# Nanobody interface changes against a bacterial DUF1524 domain-containing protein

Target, a bacterial DUF1524 domain-containing protein: MSILTGRYMGSPETSFDQDIRQIDSRGLATYANSVIESQLPDTFWTGMLPQQMDTSSGQSPYFLAYQAAQVKLGDKGFLSRDITAQDLLLNRSDVHHVYPRNFLKKAGLSKSQYNQIANFVLAQSEINIAIGDQSPEVYFKELIKQCGNGPKKYGGITDLEELRNNIKVSCLPEALLAGGLPDYDEFLEERRKLMAQKIKTWFEVL

Starting nanobody (numbered sequentially, not by an antibody scheme): DVQLQESGGGLVQAGGSLRLSCAASGSIPNHFTVGWWRQAPGKEREFVARISKSGKPSLADSVKGRFTISIDSAENTLALQMNRLKPEDTAVYYCFAISGTDYWGQGTQVTVSS

Structure prediction before any mutation:
Amino acid sequence: MSILTGRYMGSPETSFDQDIRQIDSRGLATYANSVIESQLPDTFWTGMLPQQMDTSSGQSPYFLAYQAAQVKLGDKGFLSRDITAQDLLLNRSDVHHVYPRNFLKKAGLSKSQYNQIANFVLAQSEINIAIGDQSPEVYFKELIKQCGNGPKKYGGITDLEELRNNIKVSCLPEALLAGGLPDYDEFLEERRKLMAQKIKTWFEVL
Amino acid sequence: DVQLQESGGGLVQAGGSLRLSCAASGSIPNHFTVGWWRQAPGKEREFVARISKSGKPSLADSVKGRFTISIDSAENTLALQMNRLKPEDTAVYYCFAISGTDYWGQGTQVTVSS
């Protein structure tokens, strides 16, 4: 949900090297107005912005813009019913690797490969610890069981439609709920597109 | 169930070649990745090569240009072609497949003499 009608996000890299508090609605609106006059084509949102999210830097301006969009839209944390992205950022809670770090290391991936920002979600520490190093195929299957009267293992979501909405809000591909495990590079590519669309939605306030 | 069995290890002189094979006793399931790790005496296991679910190969920097990884779907085997072998390549080579469950072979010894 966005209340920021007419806001747009530009592409100049230097506009996002500031901390999250400097990407407030007035500063971002002023910057967006200057970019609106040059027009943002569809290829910016579908190509250039997702490409800029191909990074392992947690200080990337594009990752900070994504987190600001989550805060402004009131997003809940990954698998949280009550805890918001804002709460998690203010408490400096753990970043969860959607494909866990040690799972990817076992598959032969290096640090820069598993620490991609498109593999990060904001999650409560107890949820992150409970997931541990489990394959996403395993823990998403357990989440579906948790929504079908199985044991409550990961957070408090026990309704399947609430889980689907939480996954969508976290900008995660629905394929994670389909009972298999997407290829990691394909997952990252799709996640970058979903993250870019979240930023666009925030700016377009519709 | 999937059981993995390596073959093709042995002794070879430096500069030589070996081809390792990994046979699966059943269809390799919906895997996340398949590949090879190796372990030299007294060292930690080291990644060698993998093929992702999408079929994309990746190799460790230490073996790029010398090793090639492939899958023969008709024979349900994973292969590692090792060329221009060096004494540093001496190790036990393990086939692996990762899906929801990890599958590991017993290992095959490769020894490269100088």

All structures and effects on binding described here come from computational prediction, and none from a laboratory test.

## The CDR2 edge and its CDR3 partners

The first step evaluates R50Y+S99T, which is predicted to hurt binding severely. In the starting design, the initial baseline, binder R50 in CDR2 rests against L109 in a target loop, while S99 in CDR3 only grazes target F103, S135 and E137. The variant has no reliable pose. A rigid ring may fit poorly where the flexible arginine lay, but the two changes cannot be separated.

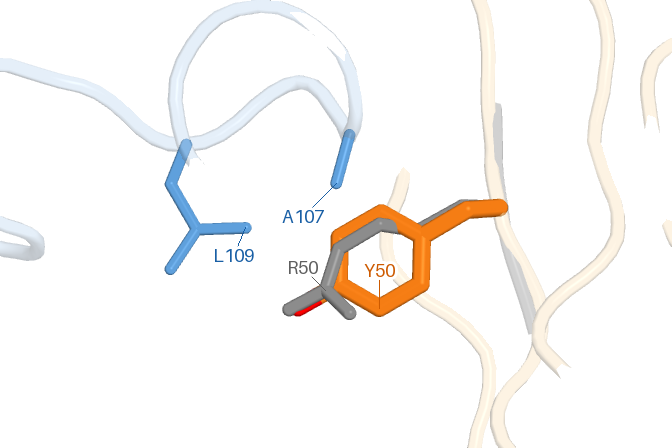
R50Y laid onto the baseline pose near target A107 and L109, with the old side chain gray, the new one orange and target residues blue. Each close-up shows one of several predicted models, with close polar atoms joined by dashes; the discussion ignores those that don't recur across predictions.

The K53N+I98V variant is predicted to bind the target worse and is dropped. In CDR2, N53 keeps the hydrogen bond to the target's L181 backbone but loses the one from its own backbone to target D183, although binder S54 gains a bond to D183. In CDR3, I98 lies against target helix residues F103, K106 and A107, whereas the shorter valine reaches only F103. Either loss could contribute.

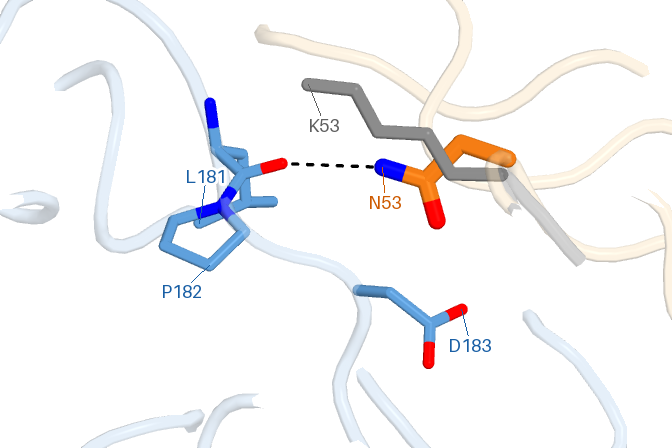
K53N beside target L181, P182 and D183.

The predicted annotation for R50W is strongly affinity-reducing. Binder R50's contact with target L109 gives way to a complex that cannot be placed with confidence. This single change suggests that the site has little room for a bulky aromatic group.

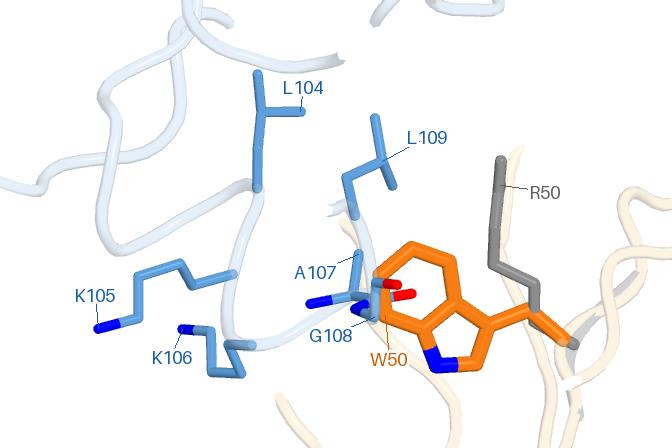
R50W laid onto the baseline pose beside target residues L104 through L109.

For S54N+I98Y, computed affinity shows no real departure from the baseline, so neither change is retained. Binder N54 adds side-chain and backbone hydrogen bonds to target D183, and Y98 keeps the isoleucine's contacts while bonding to the target's F103 backbone. However, binder framework residue W37 moves from target K106 to G108, losing its hydrogen bond, and binder G100 loses its backbone bond to target E137. The gains and losses may cancel.

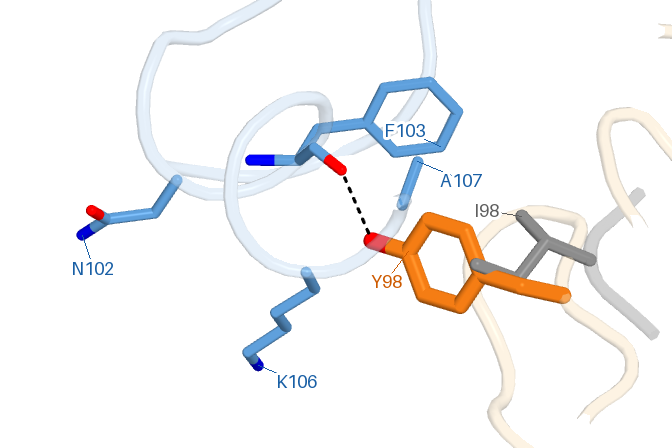
I98Y beside target N102, F103, K106 and A107.

When R50A is put into the binder, predicted affinity falls. Alanine cannot reach target L109 and only brushes A107. Binder F47 gains contact with that same A107, but K53 loses its backbone bond to target D183. Removing bulk is therefore no remedy at position 50, where the long arginine probably fills useful space.

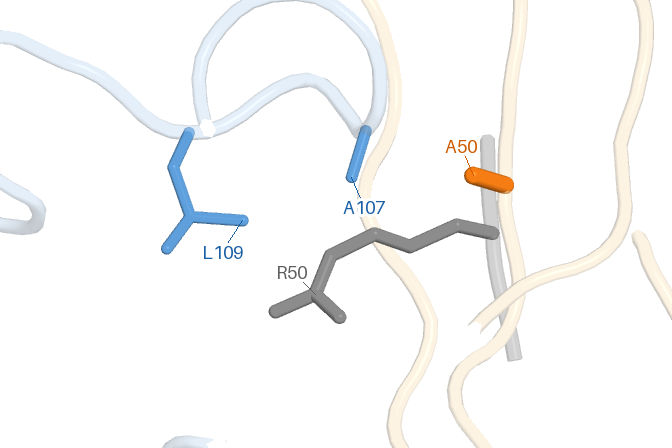
R50A near target A107 and L109.

## The hydrophobic patch and its rim

Relative to the baseline, F32M sharply lowers predicted affinity. Binder F32 in CDR1 sits among target Y99, F103, L104, A107, L181 and Y184, and with methionine no dependable pose emerges. Methionine is also hydrophobic, so the result suggests that this patch needs the broad, rigid face of a ring.

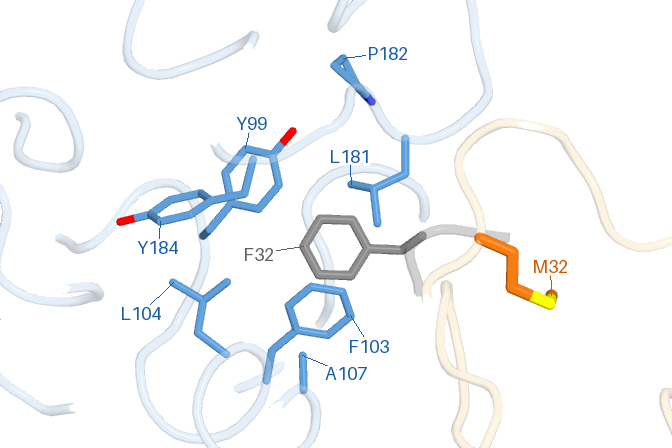
F32M among target Y99, F103, L104, A107, L181, P182 and Y184.

The next step evaluates S52F+K56D, which is predicted to hurt binding badly. In the baseline CDR2, S52 hydrogen-bonds to target D183 and K56 forms a salt bridge with target D185. The variant yields no trustworthy pose. Phenylalanine may crowd the site and aspartate may repel the acidic residues, but their separate effects are unknown.

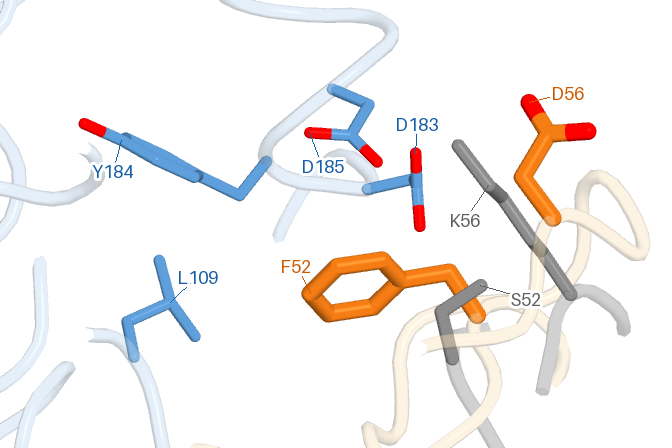
S52F+K56D near target L109, D183, Y184 and D185.

The T33V variant shows neither gain nor loss in predicted binding and is set aside. Valine at this CDR1 position touches target A107 just as threonine does. The two have similar shapes, so the hydroxyl appears unnecessary against this small nonpolar residue.

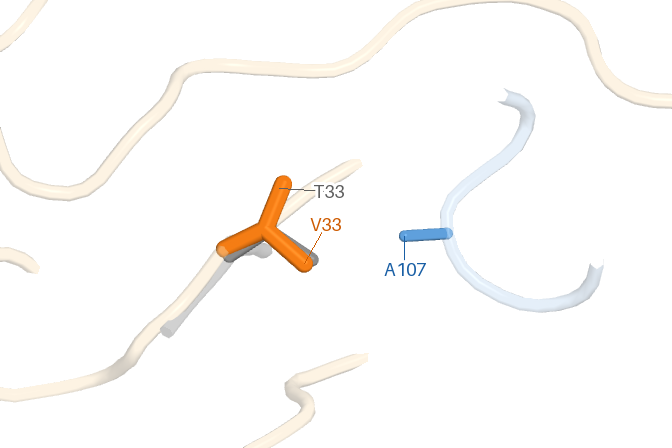
T33V against target A107.

## CDR3 near target E137, with CDR1 and CDR2 neighbors

The predicted annotation for F96I+G100E is strongly affinity-reducing. Binder F96 lightly touches target K106 and A107, whereas isoleucine makes no lasting contact. Binder G100's backbone bond to target E137 is replaced by a glutamate close to that like charge, though E100 also forms a salt bridge with target K141. Repulsion is a plausible cause, but F96I may share the responsibility.

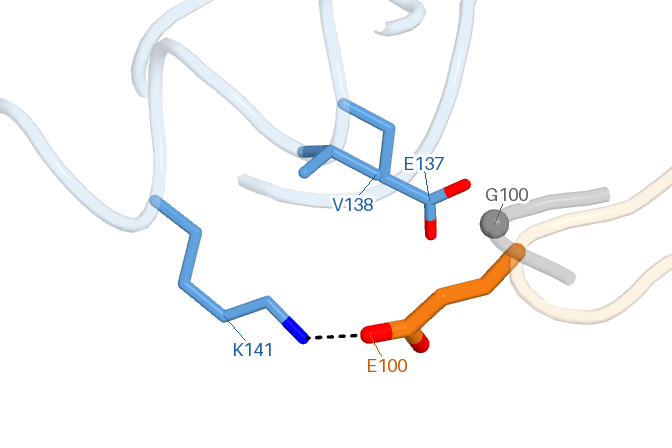
G100E near target E137, V138 and K141.

For S52A+G100A, computed affinity improves, and the variant becomes the baseline. Binder A52 gives up the serine's hydrogen bond and only skims target D183. Binder A100 lightly touches target E137 and V138, without the glycine's backbone bond in this model. These contacts do not explain the gain. Alanine could stiffen CDR3, but neither change is tested alone.

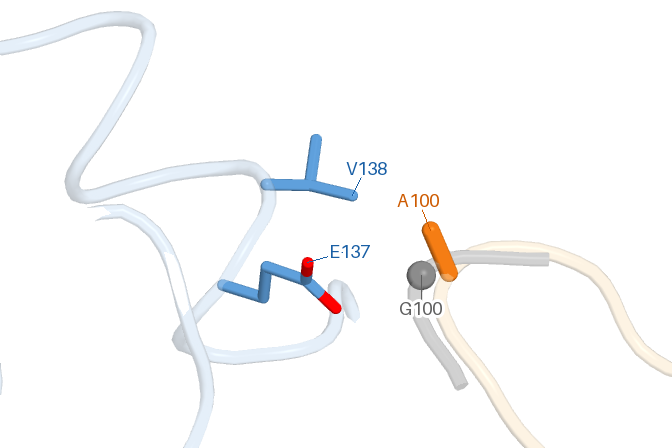
G100A beside target E137 and V138.

When H31M is put into the binder, predicted affinity rises, and the baseline now carries H31M+S52A+G100A. Neither histidine nor methionine at this CDR1 position makes steady contact with the target, so any effect is presumably indirect, perhaps through the loop that presents binder F32. In the updated model, binder A100 rests on target E137 and bonds to it through its own backbone.

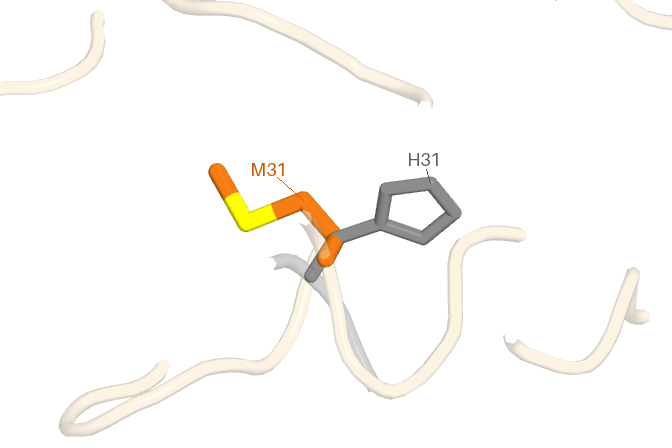
H31M, with no target residue close enough to be drawn.

## The target helix and its flanking contacts

T33V+I98L keeps predicted affinity near the baseline and is not carried forward. Binder V33 still meets target A107, and L98 still covers F103, K106 and A107. Nearby, binder F96 shifts from target A107 to K106, and W37 gains contact with target G108 but loses its bond to the K106 backbone. Binder A100 also loses its bond to target E137. Preserving side-chain size and the main packing may be why these rearrangements are tolerated.

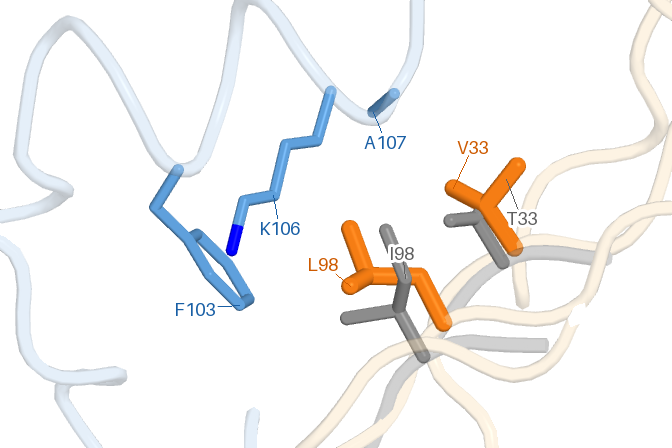
T33V+I98L against target F103, K106 and A107.

The following step evaluates T33S+R50M, which is predicted to hurt binding greatly. Binder S33 retains only a faint contact with target A107, M50 merely grazes target A107 and L109, and the pose shifts. Both side chains are smaller than those they replace, so looser packing is a reasonable inference, though it cannot be assigned to either alone.

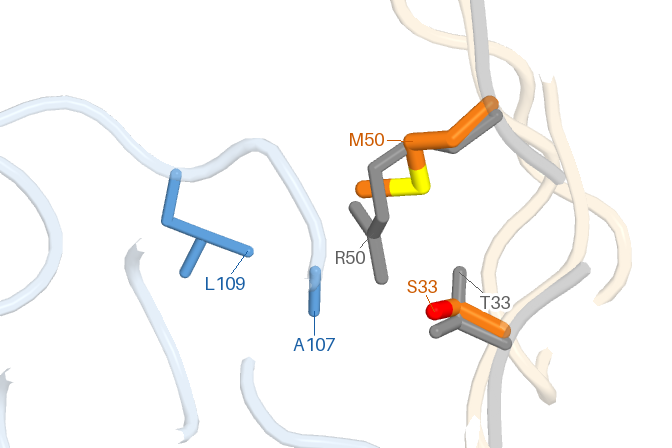
T33S+R50M near target A107 and L109.

The A100Y variant is predicted to bind the target worse and is dropped. Binder Y100 lies against target E137 and V138, but the backbone hydrogen bond to E137 disappears. Since other variants lose that bond with little effect, the bulk of the ring may be the larger problem.

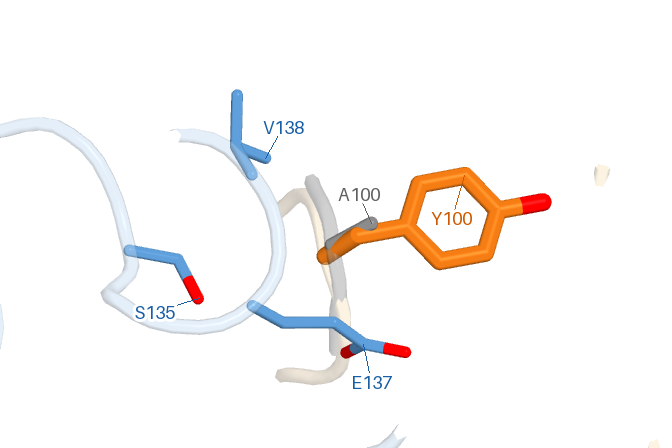
A100Y beside target S135, E137 and V138.

The predicted annotation for I98L alone is affinity-neutral, and the baseline stands. Leucine preserves the contacts with target F103, K106 and A107. Binder F96 gains contact with K106, while binder W37 and A100 lose their bonds to the target's K106 backbone and E137, respectively. Position 98 seems to accept either branching pattern when the side chain spans this part of the helix.

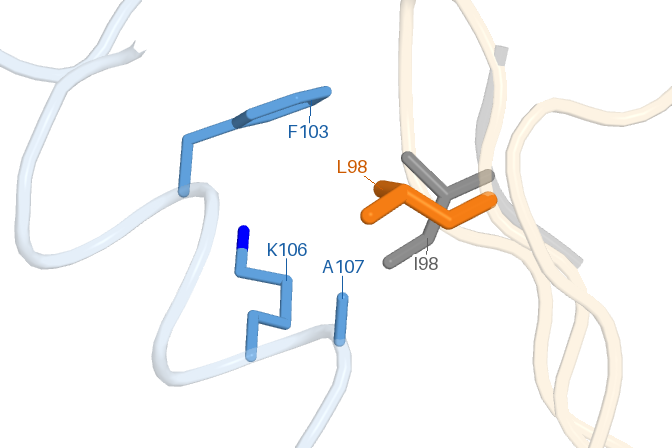
I98L against target F103, K106 and A107.

## CDR2 around target D183 and L109

For K53R+A100P, computed affinity declines steeply from the baseline. Binder R53 keeps the bond to the target's L181 backbone but loses both the hydrogen bond and the packing with D183, and binder S54 also stops packing there. Binder P100 touches target E137 and V138, but proline has no backbone NH to donate to E137. Two separate regions are disturbed, and their contributions remain unresolved.

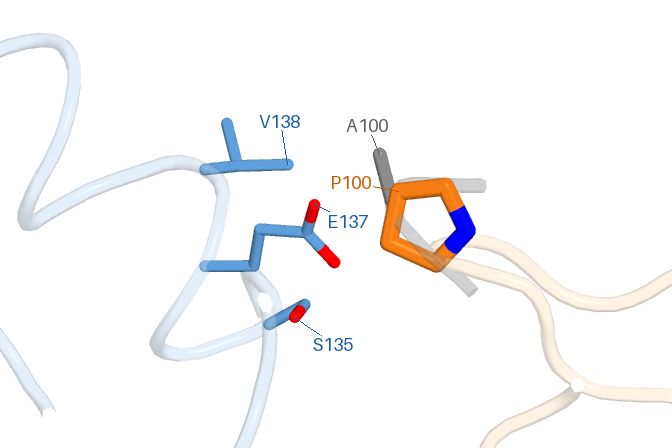
A100P beside target S135, E137 and V138.

When T33V+A52S is put into the binder, predicted affinity holds, and the baseline is unchanged. Binder V33 keeps its contact with target A107, the restored S52 again hydrogen-bonds to target D183, and binder F32 gains contact with D183. Recovering the serine's bond brings no evident benefit, suggesting that either small residue serves at position 52.

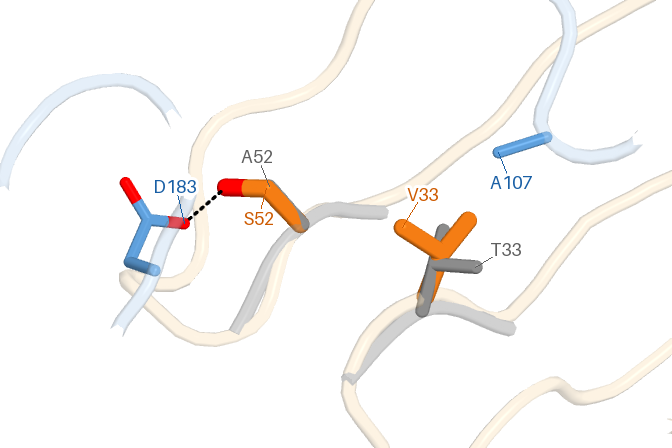
T33V+A52S near target A107 and D183.

Relative to the baseline, R50K lowers predicted affinity and is discarded. Lysine retains the positive charge but only skims target A107 and L109, where arginine rests firmly on L109. Charge alone is evidently insufficient, and arginine's reach and flat guanidinium group probably matter.

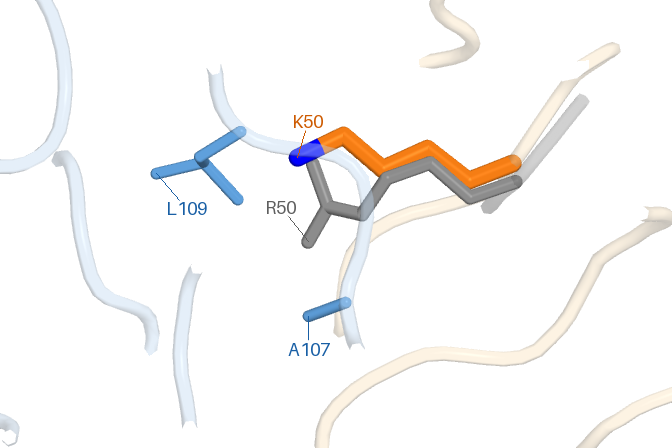
R50K near target A107 and L109.

## The resulting interface

The best design carries H31M+S52A+G100A. It is predicted to bind better than the starting nanobody, and its interface is modelled with confidence.

Final nanobody: DVQLQESGGGLVQAGGSLRLSCAASGSIPNMFTVGWWRQAPGKEREFVARIAKSGKPSLADSVKGRFTISIDSAENTLALQMNRLKPEDTAVYYCFAISATDYWGQGTQVTVSS

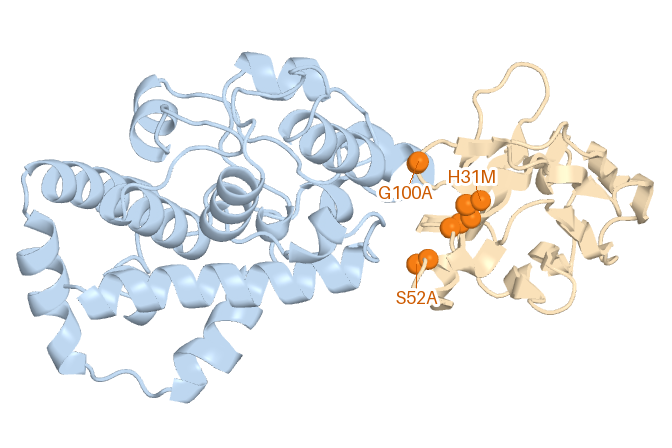
The whole final complex, with the target pale blue, the binder pale orange and side chains that differ from the start as orange spheres.

The predictions favor a binder that keeps the aromatic F32 in the patch formed by target Y99, F103, L104, L181 and Y184, and keeps R50 against target L109. Methionine fails to substitute at 32, and every variant that replaces R50 fares worse, whether the new residue is aromatic, small, hydrophobic or still positive.

Along the target helix, the models favor threonine or valine at binder position 33 and isoleucine or leucine at 98. Tyrosine at 98 is tolerated alongside S54N, while the smaller S33 and V98 appear only in poorer double variants. Binder W37 and D102 engage target K106, the latter through a salt bridge, and binder F47 meets target G108, although none of these is varied.

Facing target L181, D183 and D185, the favored CDR2 retains K53 and K56, with alanine or serine at 52. Near target E137, alanine is favored at binder position 100. Tyrosine there is predicted to weaken binding, and glutamate, proline, a bulky residue at 52 and an acid at 56 all warrant caution on the evidence of paired changes. Methionine is favored at binder position 31 despite making no steady contact. Overall, the predictions favor preserving the close fit of the central side chains and keeping positions 52 and 100 small, while added hydrogen bonds do not by themselves ensure a gain.